Biochemist: The target is a response regulator receiver protein from Caballeronia: MGNEHRNARAAVWTSRRVTRGTSKIRVLVVDDNVSAAQALATYLSLEGMECEAAFGGHAAVSVATEFRPHVILMDISMPDCDGYQAALALRGDARTKEVAIVAFTAFDEAELRQHVVDHEFDAYCQKGQAPSRLATLVTLFAH

The starting binder is a nanobody, numbered sequentially along its chain: EVQLVESGGGLVQAGGSLRLSCVASGITIEDDVMAWYRQPPGNERDWVATISGGNLNYADSVKGRFTVSRDNAKNTLYLQMNSLEPEDTATYYCWDLFEDIWGQGTLVTVSS

Backbone model:
């Protein structure tokens, strides 16, 4: 199990790889906090990714079918449609079921794992870390 | 100072085996997300394997031939490479996610 002081901040749960060919990595940032989602999307764009932001779980599902992200950075605690519900919806749709989904949340890993049963998420990254770690984690999933 | 130092590379014939080591200092690697990458001559650095807690993940090209492991007491990450092929020729790097730091690499040459 993880070193709580080091690994509780990020973990990789699956071997999923999403093929992007020669295109930029497309990342969808999902957070009901508009300013936070936009700031992270801007940062990742400056790192060479193609980014969109969605401001809730329902929006995440809608935007994902059009934008066709390689990786979704999904906040968990959102009103109306939380990250668990959004991830389940994405996995149930043939257009989005193979997208890499990273839980990006203030929750610690142990709390998150209690609610995950079916590989809804491929990885976990706790909020509050240097954004470069999240960018590097994204590149693990999008080849 | 945080450092990762790879070793164990060398020249080996196709079908052979090598074990690479990555010794970490300045951090404790227990349960960190760590990975091996490789850079074939004249090519970009490619992902090989990741270890995250008890989860081990491999690129399709190395599945069944390579095994990643970690010895927490020695603060060392390993890559056991079996059934080596000439296409495995590359400089191999270990990487730590939390510190975003790379080793200097160790060269593996597989001759046919």
């Amino acid at each position: 199990m993880g070193n709580e002081h080091r690994n509780a901040r990020a973990a990789v749960w699956t071997s999923r790889r999403v093929t992007r060919g020669t295109s930029k990595i497309r990342v969808l940032v999902v957070d009901d906090n508009v300013s936070a989602a936009q700031a992270l999307a801007t940062y990742l764009s400056l790192e060479g990714m193609e980014c969109e932001a969605a401001f809730g779980g329902h929006a995440a599902v809608s935007v994902a079918t059009e934008f066709r992200p390689h990786v979704i950075l999904m906040d968990i605690s959102m009103p109306d449609c939380d990250g668990y519900q959004a991830a389940l919806a994405l996995r149930g749709d043939a257009r989005t079921k193979e997208v890499a989904i990273v839980a990006f949340t203030a929750f610690d890993e142990a709390e998150l794992r209690q609610h995950v049963v079916d590989h809804e998420f491929d990885a976990y990254c706790q909020k509050g870390q240097a954004p470069s770690r999240l960018a590097t984690l994204v590149t693990l999933f999008a080849h | 100072e945080v450092q990762l130092v790879e070793s164990g590379g060398g020249l080996v014939q196709a079908g052979g085996s090598l074990r690479l080591s990555c010794v970490a200092s300045g951090i404790t690697i227990e349960d960190d997300v760590m990975a091996w990458y490789r850079q074939p001559p004249g090519n970009e650095r490619d992902w090989v394997a990741t270890i995250s807690g008890g989860n081990l993940n491999y690129a399709d090209s190395v599945k069944g031939r390579f095994t990643v492991s970690r010895d927490n007491a020695k603060n060392t990450l390993y890559l056991q490479m079996n059934s080596l092929e000439p296409e495995d020729t590359a400089t191999y790097y270990c990487w730590d996610l939390f510190e975003d730091i790379w080793g200097q690499g160790t060269l593996v040459t597989v001759s046919s």

Where do they meet?

Structural biologist: No binder here has been made or tested; both structures and outcomes are predictions. The site joins the target's N-terminal stretch, roughly Arg6 to Arg17, with a C-terminal helix bearing Arg133 and Thr136. The binder's CDR2 lies along target Val12 to Ser15, with framework Trp47 against target Arg17. In CDR3, Trp95 and Leu97 rest on target Thr136, Phe98 sits beside Arg133, and Glu99 pairs with Arg6. Each mutant is compared with the parent sequence, the best design so far.

Biochemist: Binder Asn55, in CDR2, hydrogen-bonds to the backbone of target Val12. What does N55Y do?

Structural biologist: It is predicted to destabilize the complex, and no reliable pose emerges. Tyrosine probably cannot reproduce the short amide's hydrogen bond.

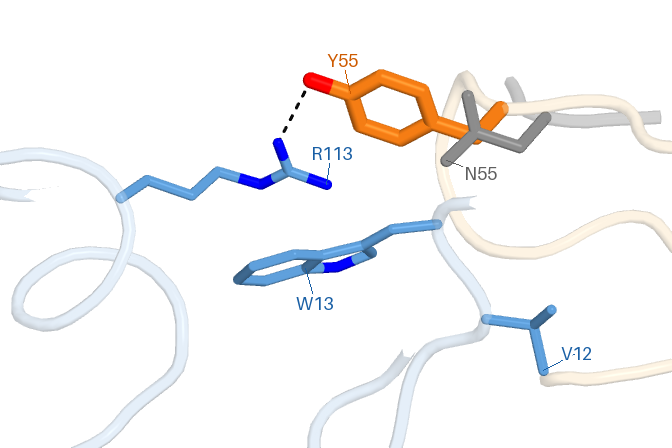
N55Y near target Val12, Trp13 and Arg113, with the old side chain gray, the new one orange and target residues blue. Throughout, dashed lines are the polar contacts of just the one model drawn; a bond that most other predictions lack is treated as absent in the text.

Biochemist: Binder Asp32, in CDR1, grazes target Arg6, while Phe98 packs against Arg6, Ala10 and Arg133. What about D32T with F98Y?

Structural biologist: Together they are predicted to destabilize the complex. The binder's placement becomes uncertain, and neither replacement can be singled out.

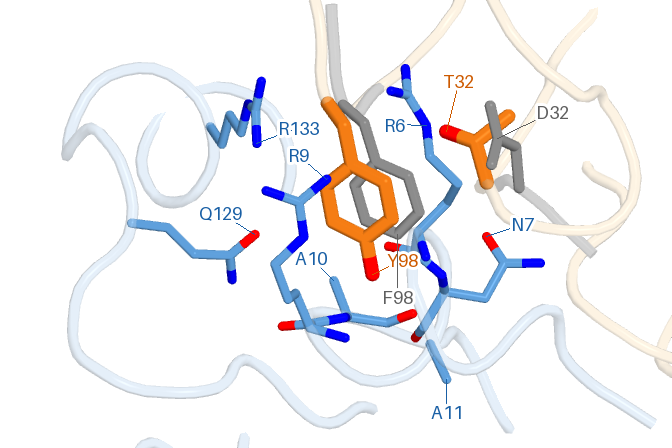
D32T and F98Y overlaid on the parent's pose, near target Arg6, Ala10 and Arg133.

Biochemist: And T50L, where the CDR2 threonine rests against target Val12?

Structural biologist: The prediction is a less stable complex, without a dependable pose. Leucine suits valine chemically, but may be too long for this space.

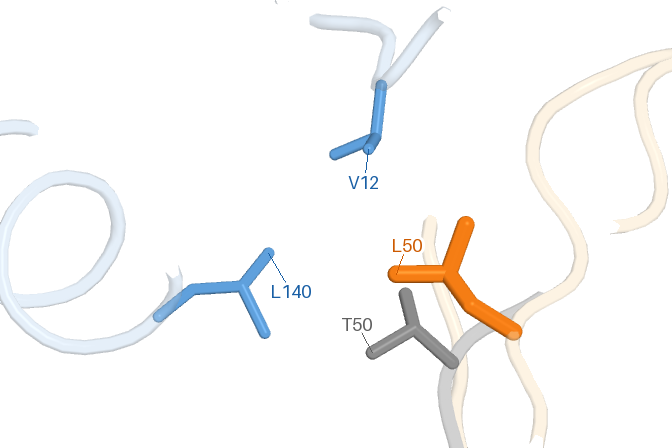
T50L beside target Val12 and Leu140.

Biochemist: What happens with D32I alone, replacing the aspartate at the edge of target Arg6?

Structural biologist: That is predicted to destabilize the complex, leaving the pose unsettled. Isoleucine, like threonine, branches at its beta carbon, which might fit poorly here. The faint original contact explains little.

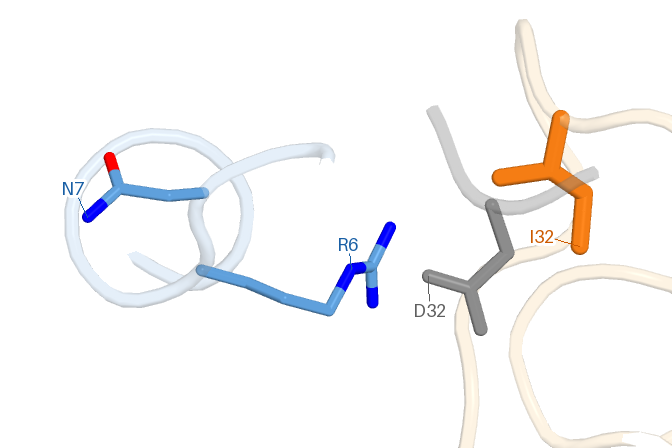
D32I near target Arg6 and Asn7.

Biochemist: Take I27H with N57L. Binder Ile27, in CDR1, brushes target Arg6. Asn57, in CDR2, packs against target Thr14 and Ser15 and hydrogen-bonds to the Ser15 backbone.

Structural biologist: This mutant is predicted to stabilize the complex and becomes the parent sequence. His27 makes no lasting target contact, while Leu57 gives up the hydrogen bond and lies against target Val12, Trp13 and Thr14. Covering that partly nonpolar surface plausibly helps, though the replacements are not separated.

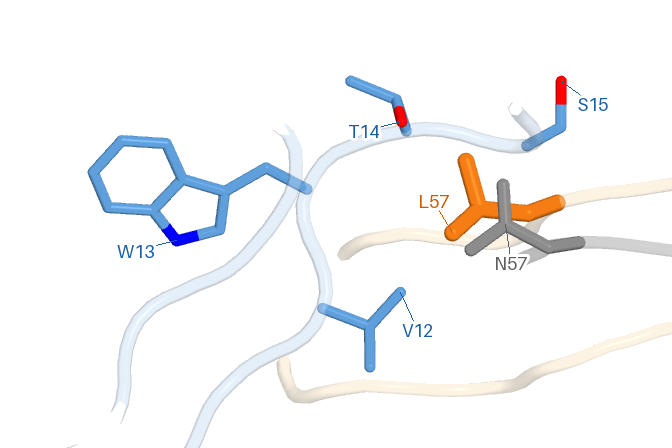
N57L alongside target Val12, Trp13, Thr14 and Ser15.

Biochemist: Binder Ser52, in CDR2, touches target Val12 and hydrogen-bonds to its backbone. Phe98 now contacts target Ala10 and Arg133. How do S52L and F98W fare?

Structural biologist: They are predicted to destabilize the complex severely, with no trustworthy pose. Leucine removes a hydrogen-bonding hydroxyl and both replacements add bulk, so either could be responsible.

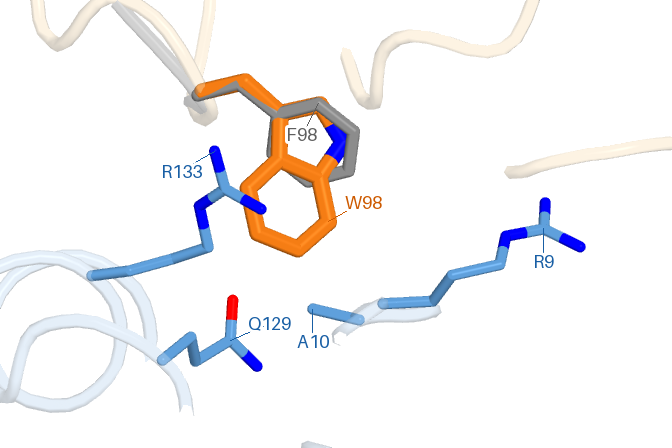
F98W overlaid on the parent's pose, near target Ala10 and Arg133.

Biochemist: Suppose L57I changes the leucine on target Val12 to Thr14, and F98H changes the ring on Ala10 and Arg133.

Structural biologist: A large loss of stability is predicted, and the binder finds no clear position. Isoleucine's branching may disturb the packing, or histidine may be a poor partner for arginine.

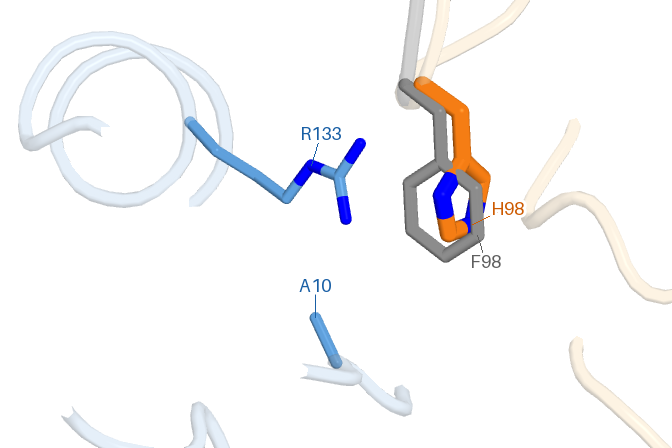
F98H overlaid on the parent's pose, beside target Ala10 and Arg133.

Biochemist: Binder Tyr58, in CDR2, only skims target Ser15. What if Y58K accompanies F98Y, at the Ala10 and Arg133 contact?

Structural biologist: The pair is predicted to destabilize the complex greatly, again without a reliable pose. Lysine adds positive charge near an arginine-rich segment, which may be unfavorable. F98Y has now appeared in two weaker mutants, but never alone.

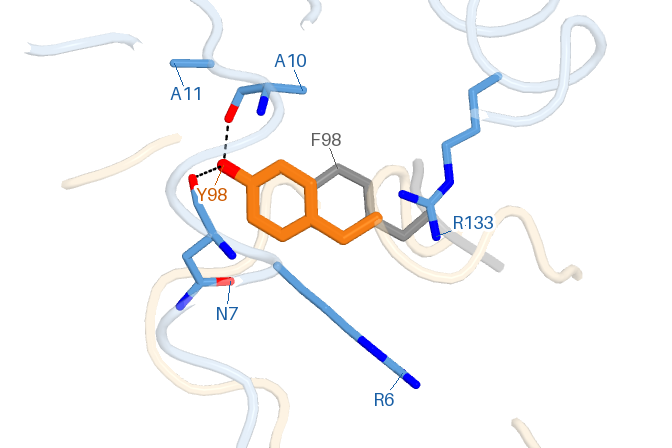
F98Y near target Arg6, Ala10 and Arg133.

Biochemist: How about N55L and L57T, at the binder's hydrogen bond to target Val12 and its neighboring contact with Val12 to Thr14?

Structural biologist: The complex is predicted to be far less stable, and its arrangement is unresolved. Leucine cannot make Asn55's side-chain hydrogen bond, consistent with N55Y, and threonine offers less nonpolar surface. Both may contribute.

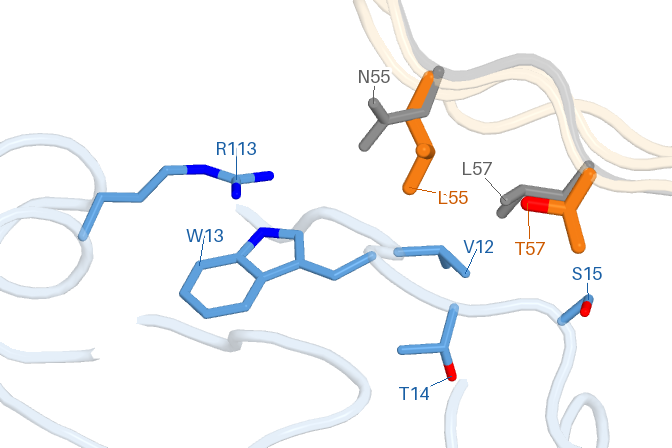
N55L and L57T overlaid on the parent's pose, near target Val12 to Ser15 and Arg113.

Biochemist: And F98D by itself, replacing the ring against target Ala10 and Arg133?

Structural biologist: It is predicted to stabilize the complex, so it joins the parent sequence. Asp98 loses the Ala10 contact but still packs against Arg133 and forms a salt bridge with it. Complementing that positive charge appears to be worth more than aromatic packing.

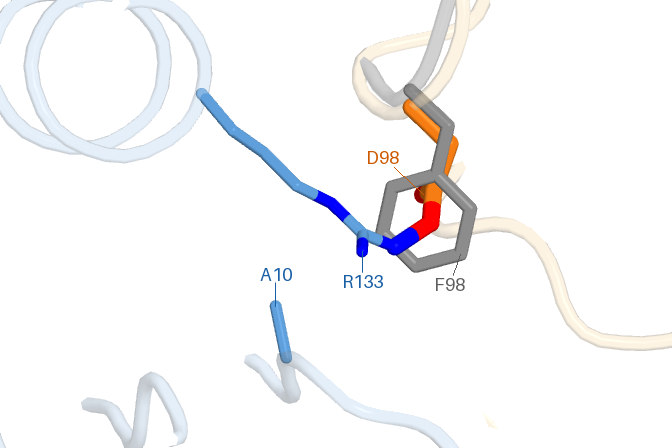
F98D beside target Ala10 and Arg133.

Biochemist: What do S52I and L57H do? Binder Ser52 still bonds to the target's Val12 backbone, and Leu57 covers Val12 to Thr14.

Structural biologist: They are predicted to destabilize the complex sharply, and no convincing pose remains. The serine hydroxyl is gone and a polar ring replaces leucine, so the grip around Val12 may suffer on both sides.

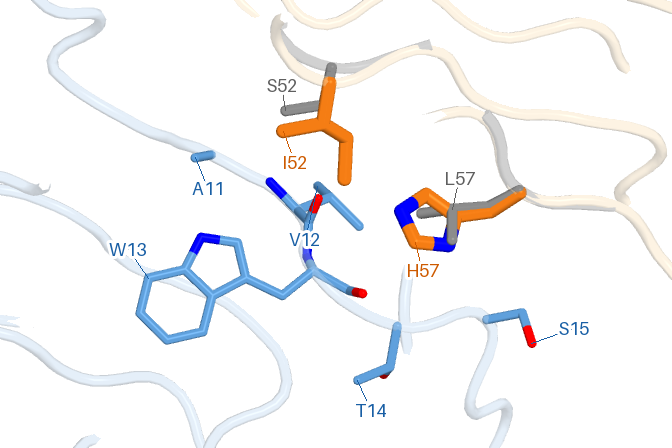
S52I and L57H overlaid on the parent's pose, along target Ala11 to Ser15.

Biochemist: Binder Glu30, in CDR1, lightly touches target His5. What about E30K together with L57T, at the Val12 to Thr14 contact?

Structural biologist: This mutant is predicted to destabilize the complex. Lys30 has no persistent target contact. Thr57 sits against target Thr14 and Ser15, losing Val12 and Trp13, while binder Asn55 gains packing and a backbone hydrogen bond with Trp13. Those gains seemingly fail to offset the smaller side chain, the charge reversal, or both.

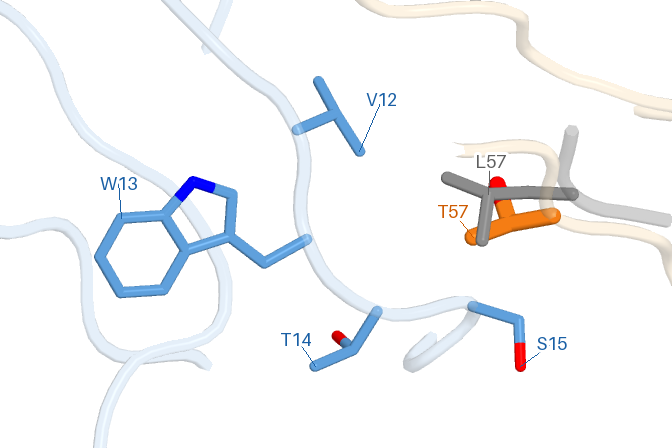
L57T alongside target Val12, Trp13, Thr14 and Ser15.

Biochemist: Binder Thr28, in CDR1, has no regular contact with the target. What does T28S do?

Structural biologist: Predicted stability is essentially unchanged, and the parent sequence stays. Ser28 also stays clear of the target, so the missing methyl group probably matters little.

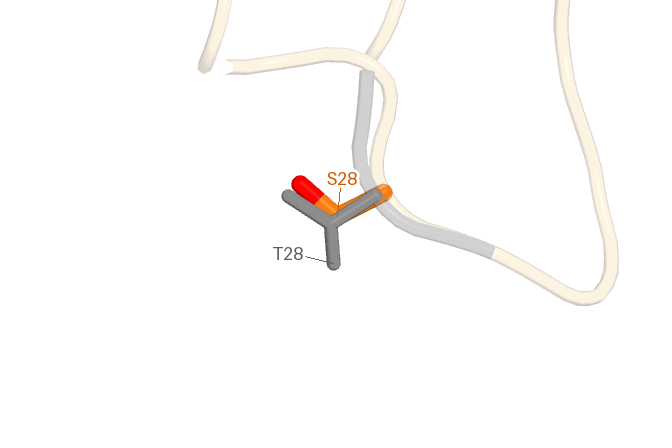
T28S, with no target residue close enough to draw.

Biochemist: What about combining S52L and L57I, at the binder's bond to target Val12 and its packing on Val12 to Thr14?

Structural biologist: A steep drop in stability is predicted, with no credible pose. Every mutant lacking Ser52 fares badly, suggesting that its small size or hydroxyl matters, although each carries another replacement.

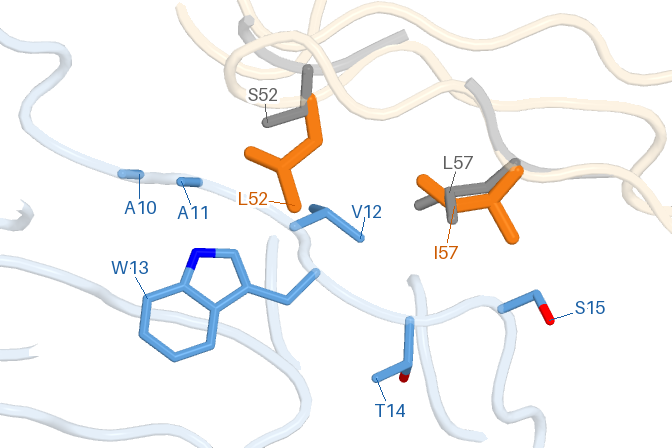
S52L and L57I overlaid on the parent's pose, along target Ala10 to Ser15.

Biochemist: Now pair T28S, away from the target, with D31N, whose CDR1 aspartate just reaches target Arg6.

Structural biologist: The complex is predicted to be about as stable as before, so neither is kept. Ser28 remains out of contact, and Asn31 packs against target Arg9. The charge at binder position 31 seems dispensable.

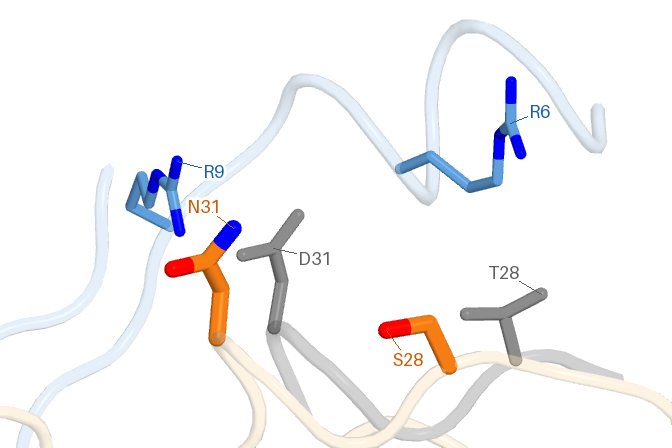
D31N and T28S, with target Arg6 and Arg9.

Biochemist: And D31N with E99D? Binder Asp31 grazes target Arg6, and in this parent Glu99 no longer holds a steady contact.

Structural biologist: They leave predicted stability about level and are not carried forward. Asn31 brushes target Arg6 and Ala8, and Asp99 forms a salt bridge with Arg6. The contacts do not explain why that bridge brings no net gain.

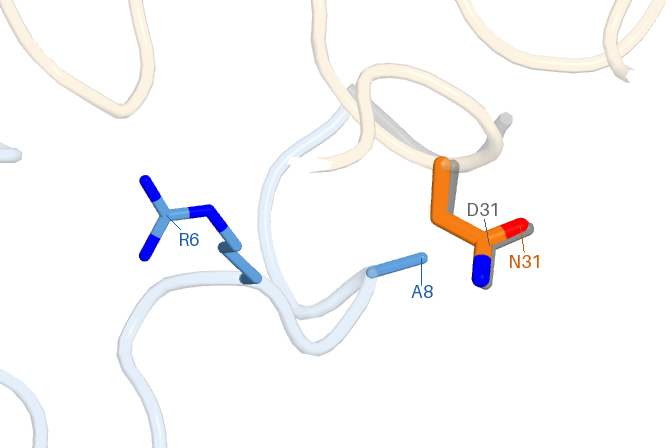
D31N near target Arg6 and Ala8.

Biochemist: Consider D32L with D100H. Binder Asp32 now lacks a consistent target contact, while Asp100, in CDR3, packs against target Thr136.

Structural biologist: This mutant is predicted to stabilize the complex substantially and becomes the parent sequence. Leu32 packs against target Asn7, and His100 keeps the Thr136 contact. The backbones of binder Thr28 and Glu30 gain hydrogen bonds to Asn7, and framework Tyr37 meets target Leu140, although Leu57 loses Trp13. Leucine, branching farther out than isoleucine, may let CDR1 settle against the target, while histidine may suit the helix better than a carboxylate. Their individual contributions are unknown.

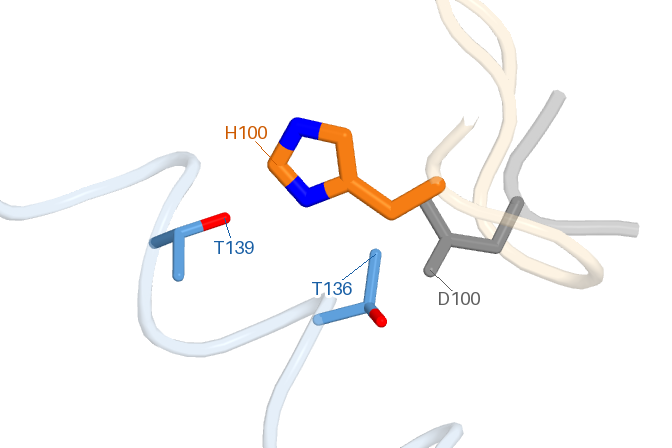
D100H beside target Thr136 and Thr139.

Biochemist: Which design comes out best overall?

Structural biologist: That one, carrying I27H, D32L, N57L, F98D and D100H. It is predicted to form a much more stable complex than the starting binder, with a confidently modelled interface.

Its sequence is: EVQLVESGGGLVQAGGSLRLSCVASGHTIEDLVMAWYRQPPGNERDWVATISGGNLLYADSVKGRFTVSRDNAKNTLYLQMNSLEPEDTATYYCWDLDEHIWGQGTLVTVSS

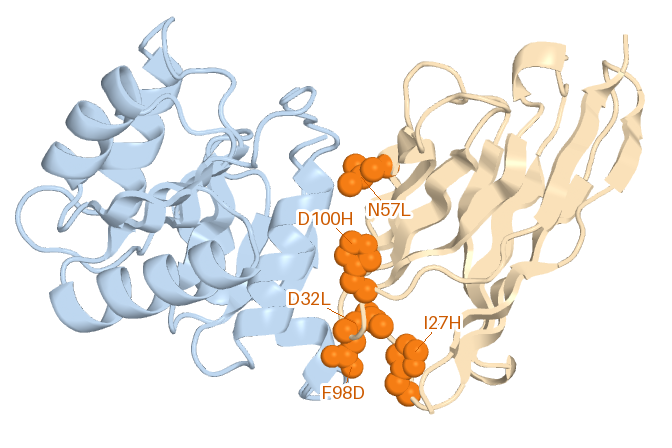
The whole final complex, with the target pale blue, the binder pale orange and side chains that differ from the start as orange spheres.

Biochemist: So what does this target want from a binder?

Structural biologist: Around target Val12, the predictions favor small polar side chains: Thr50 for packing, with Ser52 and Asn55 hydrogen-bonding to the backbone. Beside them they favor Leu57, covering target Val12 and Thr14, while Trp47 rests on Ser15 and Arg17.

At binder position 98 they favor aspartate, which bridges both target Arg6 and Arg133 in the final model. Binder Tyr37, Trp95, Leu97 and His100 cover the helix between target Arg133 and Leu140, and CDR1 holds target Asn7 through backbone hydrogen bonds and Leu32. Leu32 and His100 are supported only as a pair, as are His27 and Leu57.

The predictions argue against leucine at binder position 50, tyrosine at 55 and isoleucine at 32. Less directly, since these come with other replacements, they disfavor bulk at 52, other rings at 98, isoleucine, threonine or histidine at 57, and lysine at 30 or 58 near this arginine-rich stretch.